# Nanobody mutations against an Atg6 BARA domain-containing protein

The starting design was a nanobody modelled against an Atg6 BARA domain-containing protein from Peronospora.

Target sequence: MLRRLQRYNVCNDVFHIWHDGLFGTINGLRLGRLPSKPVEWVEINAAMGQAVLLLATIADRAGFEFSRNRLVPRGSFSRVVNILYSDGGMFRRRGFNQAMILFLECVEDAGRRAMKEEPLLKFPYKVERGKIGGLPISLGNDEQWTRALKYMLTHLKWLLAWISKRY

Starting nanobody: QVQLVESGGGLVQAGGSLRLSCAASRSLIYFYLMGWYRQAPGKQRELVADIDILDGTKYADSVKGRFTIARDNAKNTAYLQMNSLKPEDTAVYYCNARFSYEDGDSLWGQGTQVTVSS

Computed backbone of the complex, before any changes:
Amino acid sequence: MLRRLQRYNVCNDVFHIWHDGLFGTINGLRLGRLPSKPVEWVEINAAMGQAVLLLATIADRAGFEFSRNRLVPRGSFSRVVNILYSDGGMFRRRGFNQAMILFLECVEDAGRRAMKEEPLLKFPYKVERGKIGGLPISLGNDEQWTRALKYMLTHLKWLLAWISKRY
Amino acid sequence: QVQLVESGGGLVQAGGSLRLSCAASRSLIYFYLMGWYRQAPGKQRELVADIDILDGTKYADSVKGRFTIARDNAKNTAYLQMNSLKPEDTAVYYCNARFSYEDGDSLWGQGTQVTVSS
């Protein structure tokens, strides 16, 4: 009982998912970029680190392990990226895109676990083949990418709400 | 089964205000894309406003600046505050809860009548 209440409070106190115009935000950090409103990669990477930590926290609280990919619960975004991206190939872009696709699959896996326990619930956007709501999670068109990331943050906020009510 | 029940409609003079409420039968409103639609006699149902799980809002051009959508997750209720009402706002107003953009899992209320007299 007390550990559940402490985990619930920490999760809600530590992770705040919101919006800033066309951006989704996590703990005030914008996830995405637009030609009219460029966001530095240091901010984007920090936002992704918070997203990874949140998903790992949810999975731990629910007693759920990802079947295919291992999120390393060390609180470091770069640790997860290094596992998935190693300094491979001539383009950091390719490895980054692969990690984004895998992370989206992990979010989807957590959603499936939640919906198994609460069958009336569904994610707002369809996830398939590296796309969310029909938009690629991989780098490409900045506006589409920023929107896809906002959709992914929507799924993370959904999971945060689920874990808070359930556990 | 989740059910949506609208209330707060009625007759009001032009320039007046109403607040519509949409209560859900289960504590699931936080997970839905909540919206208000309206249908005037002889017309198709049209979106008035919606609010997503990130509290991002969209409004029909005809109601921008006059209507405000909100939700109260603790009360499991969505609201539509309607100010500066006009006779052309007369319609049956429906609450809608959507799981996804692709529409297969929408829930609809029975509707509440709003009549704006001149």

Structures and outcomes alike were computed, with nothing measured in a laboratory. Numbering runs sequentially along each chain, not by an antibody scheme.

All three binding loops met the target. CDR1 lay against target L120, L121 and the helix carrying W158 and W162. CDR2 bridged that helix and the strand residue W18, while CDR3 followed the target loop from K122 to K126.

## Round 1: L28I+Y30R

In CDR1, L28 rested on target L120 and L121, and Y30 on target K157 and A161. L28I+Y30R was predicted to weaken binding greatly, so the starting design remained the running best. No reliable pose emerged. Arginine near the target's lysines may have been unfavorable, but neither mutation was tested alone.

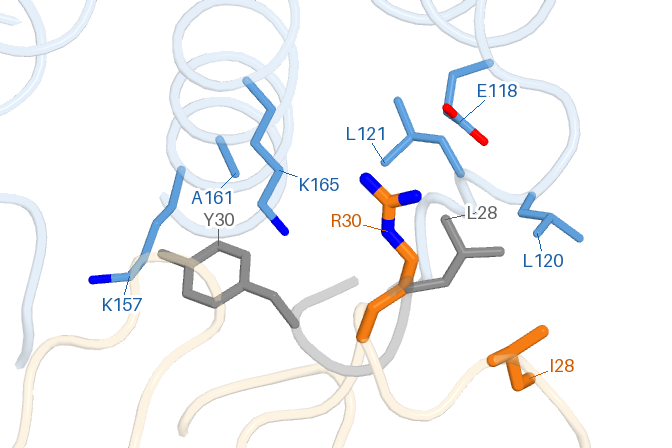
L28I+Y30R near target L120, L121, K157 and A161, with old side chains gray, new ones orange and target residues blue. In every panel, a dashed line is a polar contact in that particular model; the text goes by what most predictions agree on, which may be fewer bonds.

## Round 2: S100T

S100 in CDR3 only grazed target F123 and P124. With S100T in place, predicted binding was about the same, and the mutation was not kept. Threonine leaned on target K122 while binder F31 lost target K165, changes that may have offset each other.

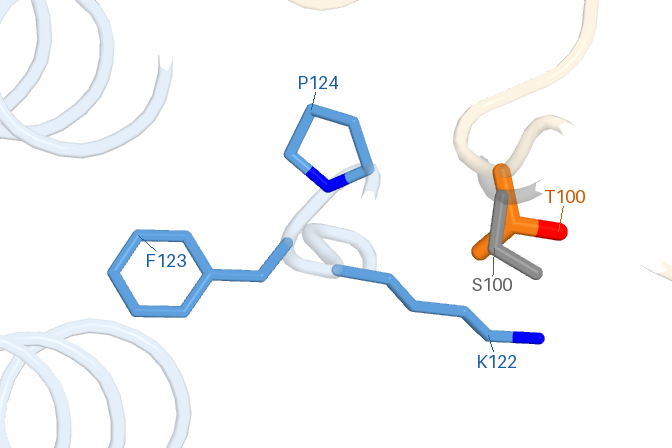
S100T beside target K122, F123 and P124.

## Round 3: D55I+E102M

D55 in CDR2 touched target W18, and E102 in CDR3 touched target K126. On this prediction, D55I+E102M would make binding far weaker, and the pair was dropped. The binder could not be placed confidently. Removing acidic groups may have suited this lysine-rich surface poorly.

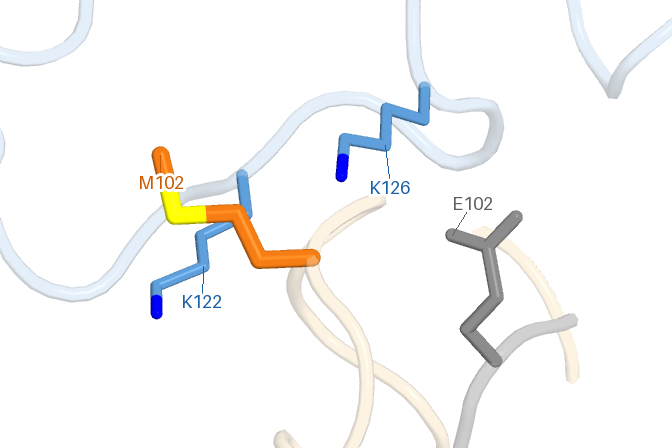
E102M, laid onto the earlier pose, near target K122 and K126.

## Round 4: F99R

F99 in CDR3 lay against target K122. Compared with the running best, F99R was computed to bind better, and it was carried forward. Arginine kept that contact and hydrogen-bonded to the backbone of target L120. Binder I53 traded target W158 for P124, and binder F31 lost target K165. Arginine probably helped by combining a long stem for packing with a tip that donates hydrogen bonds.

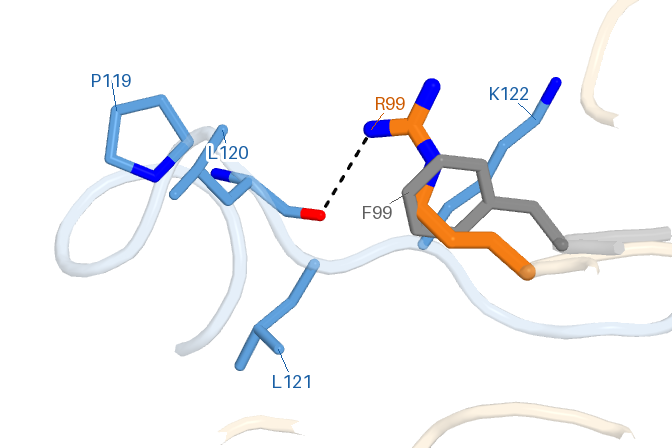
F99R beside target P119, L120, L121 and K122.

## Round 5: D55F

This mutation put an aromatic ring in place of binder D55, which sat against target W18. D55F amounted to a large predicted setback and was discarded. Without a dependable pose, added bulk and lost charge both remained possible causes.

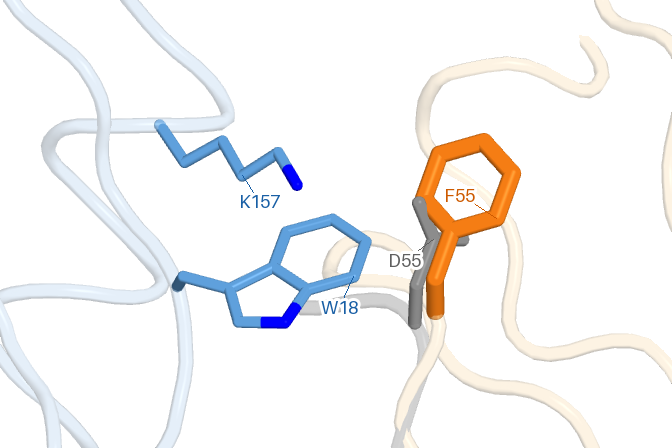
D55F, laid onto the earlier pose, near target W18 and K157.

## Round 6: I29L+G56S

I29 in CDR1 had no lasting target contact, and G56 in CDR2 only brushed target H19. I29L+G56S was predicted to strengthen binding, and both mutations joined the running best. L29 still made no steady contact, whereas S56 hydrogen-bonded to target K150. That bond was a plausible explanation, although L29 might also have helped by shaping its loop.

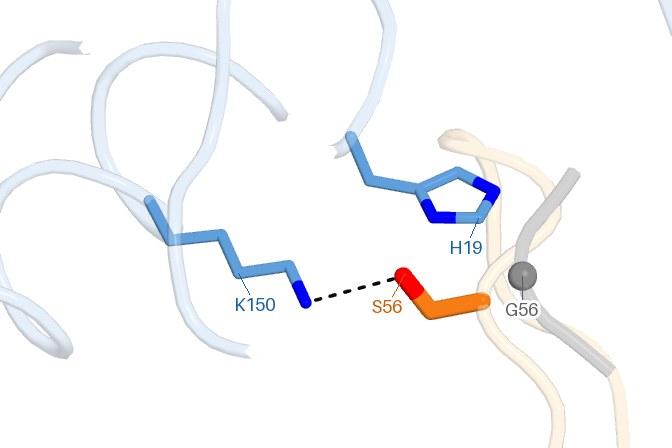
G56S near target H19 and K150.

## Round 7: F31W+Y101A

F31 in CDR1 nestled among target L121, W158, A161, W162 and K165. Y101 in CDR3 touched target Y125 and shared a backbone-to-backbone hydrogen bond with target P124. With F31W+Y101A in place, the binder was expected to bind better, and it became the running best.

W31 kept the same neighbors and added a hydrogen bond to the backbone of target W158, which phenylalanine's ring cannot donate. A101 preserved tyrosine's contacts, suggesting that ring was dispensable. Binder Y30 gained target K165, and binder S100 bonded to the backbone of target P124. Binder I53 lost P124, and binder E102 and D105 lost salt bridges to target K122. The gain could not be assigned to either mutation alone.

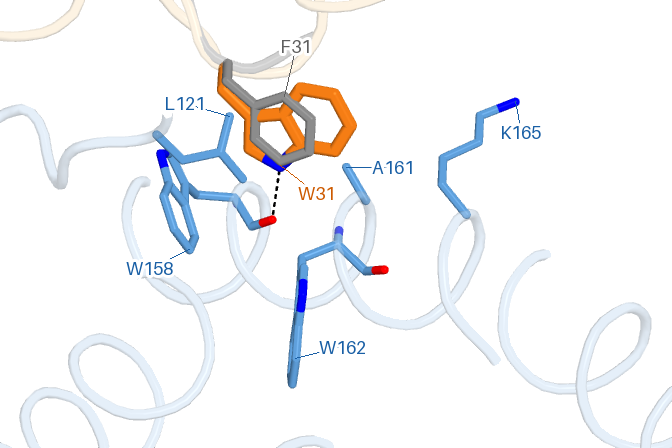
F31W among target L121, W158, A161, W162 and K165.

## Round 8: I53T

I53 in CDR2 pressed against target T154 and K157, and its backbone hydrogen-bonded to K157. The prediction was that I53T would make binding much weaker, so isoleucine stayed. No convincing pose formed. The smaller, more polar threonine probably covered the helix's nonpolar atoms less well.

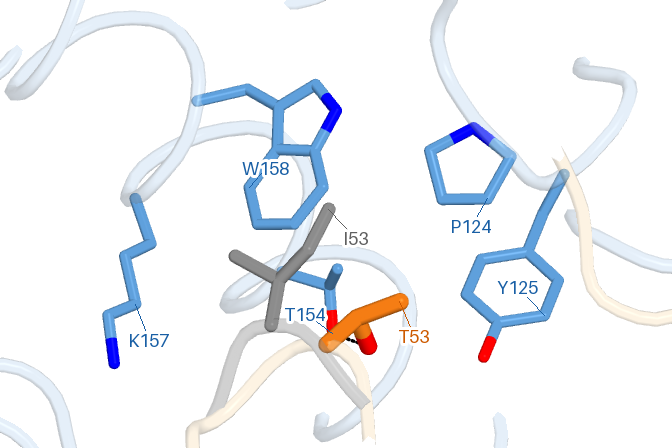
I53T near target T154, K157 and W158.

## Round 9: D55S

Binder D55 rested on target W18, with its backbone hydrogen-bonded to target H19. Against the running best, D55S was predicted to be far worse and was rejected. Serine touched H19 but kept neither original interaction. Binder L33 and D52 gained target P124 and Y125 respectively, while binder Y30 and W31 lost some of their helix contacts. Aspartate may therefore have helped set the whole binder's position.

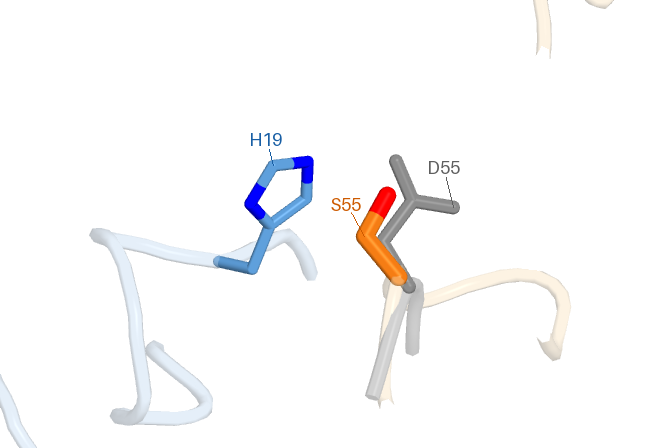
D55S near target H19, with the old binder laid onto the new pose.

## Round 10: S56W

Binder S56 touched target H19 and hydrogen-bonded to target K150. S56W was a large setback in predicted binding, and serine was retained. The pose became uncertain, perhaps because tryptophan removed the hydroxyl and crowded the site.

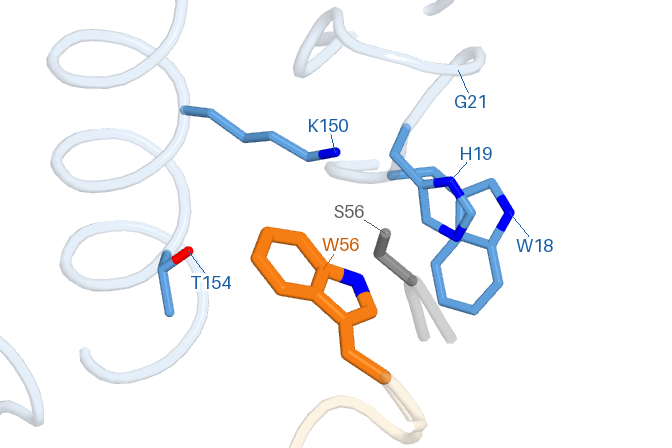
S56W near target W18, H19 and K150.

## Round 11: L54N+R99W

Binder L54 sat among target W18, K150, T154 and K157, while binder R99 engaged target K122 and the L120 backbone. L54N+R99W was predicted to weaken binding sharply and was not adopted. There was no trustworthy pose. Losing leucine's nonpolar packing, arginine's hydrogen bond or both could have been responsible.

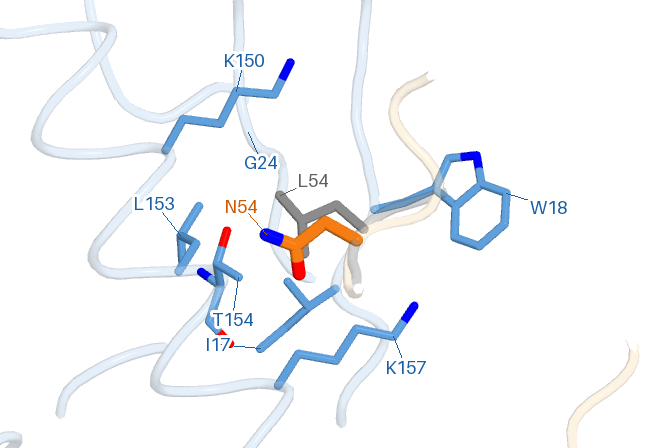
L54N, laid onto the earlier pose, among target W18, K150, T154 and K157.

## Round 12: S100T

Binder S100 now lay against target K122 and P124 and hydrogen-bonded to the P124 backbone. With S100T in place, the binder was expected to bind far worse, and serine stayed. The complex could not be modelled confidently. This mutation had been neutral in round 2, so the now closer fit may have left no room for an extra methyl group.

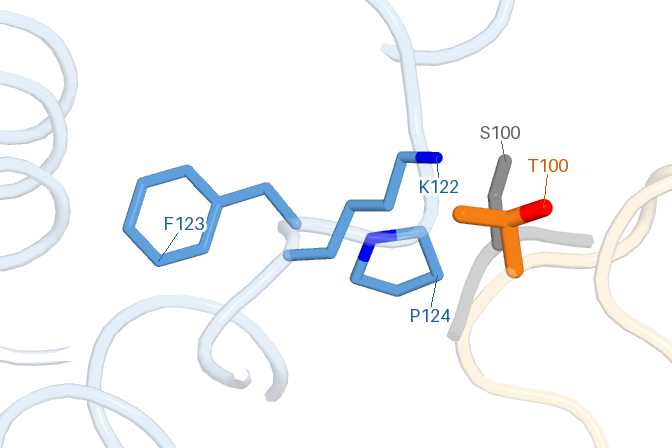
S100T beside target K122, F123 and P124.

## Round 13: L54W

Binder L54 spanned the gap between target W18 and the helix residues K150, T154 and K157. On this prediction, L54W would make binding far weaker, so leucine was kept. Tryptophan additionally reached target I17, H19 and L153 but left K157. Binder I53 and D55 lost their backbone hydrogen bonds, and binder S56 lost target H19. Despite other new contacts around target E118 and L120, the large ring apparently pushed CDR2 out of position.

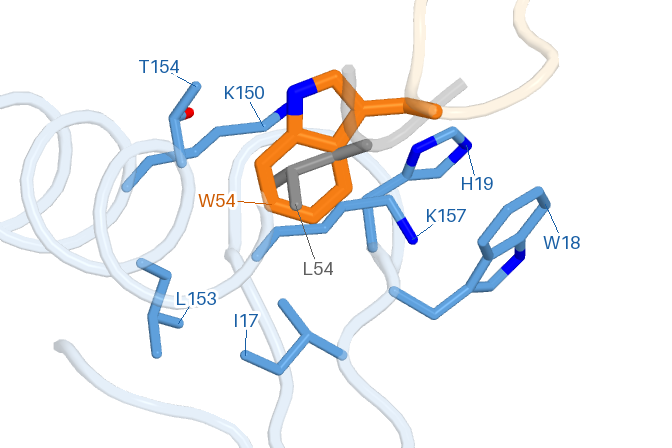
L54W among target I17, W18, H19, K150, L153 and T154.

## Round 14: S100W

The small binder residue S100 sat against target K122 and P124, bonded to the latter's backbone. Relative to the running best, S100W was computed to bind far worse and was set aside. No pose was reliable. As with threonine in round 12, crowding against the target loop was a reasonable inference.

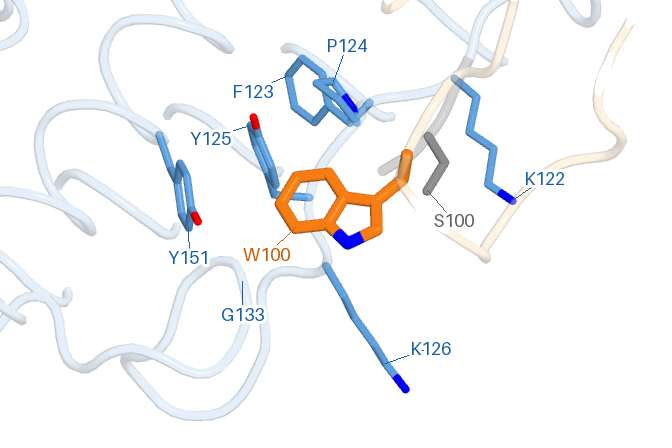
S100W, laid onto the earlier pose, near target K122, F123, P124 and Y125.

## Round 15: S56E+R99F

Binder S56 touched target H19 and bonded to K150, while binder R99 touched target K122 and bonded to the L120 backbone. S56E+R99F was a large predicted setback and was not kept. E56 formed a salt bridge with K150, and F99 lay along target L120, L121 and K122. However, arginine's hydrogen bond disappeared, binder D55 lost its bond to H19, and binder S100 lost K122. Round 4 suggested that restoring phenylalanine contributed, but glutamate's share was unresolved.

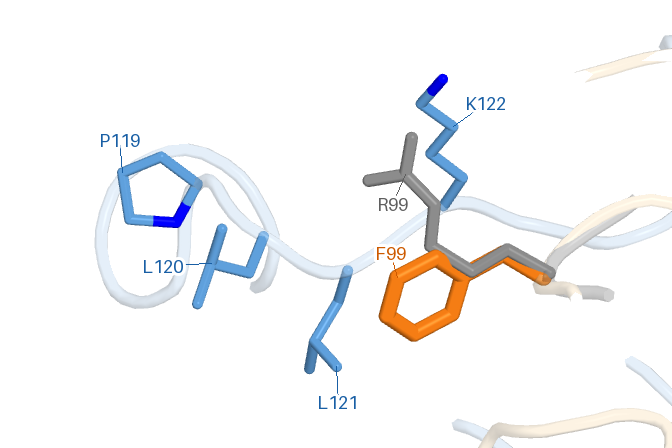
R99F beside target P119, L120, L121 and K122.

## The final design: I29L+F31W+G56S+F99R+Y101A

The best design overall came from round 7. It was predicted to bind far better than the start, with a confidently modelled interface.

Final nanobody: QVQLVESGGGLVQAGGSLRLSCAASRSLLYWYLMGWYRQAPGKQRELVADIDILDSTKYADSVKGRFTIARDNAKNTAYLQMNSLKPEDTAVYYCNARRSAEDGDSLWGQGTQVTVSS

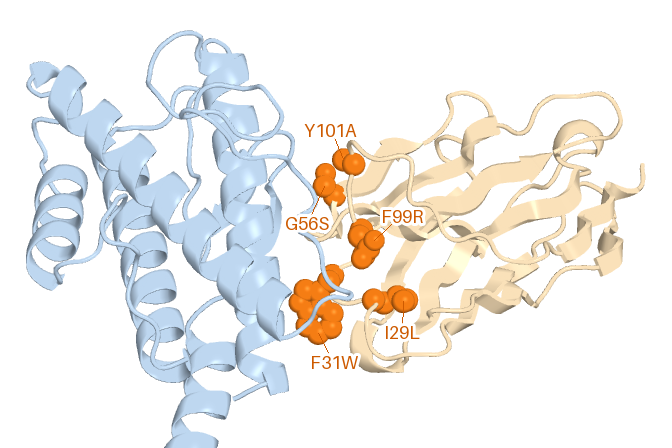
The final complex, with the target pale blue, the binder pale orange and the side chains changed from the start as orange spheres.

## What this target wants from a binder

In CDR1, the predictions favored an aromatic residue at position 31 against target W158 and W162, with tryptophan in the best design, flanked by L28 and Y30. In CDR2, they favored medium-sized nonpolar side chains at 53 and 54 against the helix, aspartate at 55 beside target W18, and a small hydrogen-bonding residue at 56 near target K150.

CDR3 relied largely on hydrogen bonds to the target's backbone, through arginine at 99, serine at 100, glutamate at 102 and the main chain at 101, where alanine sufficed. Binder D103 supplied a salt bridge to target K122.

The predictions disfavored bulky aromatics at binder positions 54, 55, 56 and 100, threonine at 53, and every tested replacement of D55. They favored preserving the hydrogen bonds involving either chain's backbone over adding side-chain contacts at their expense.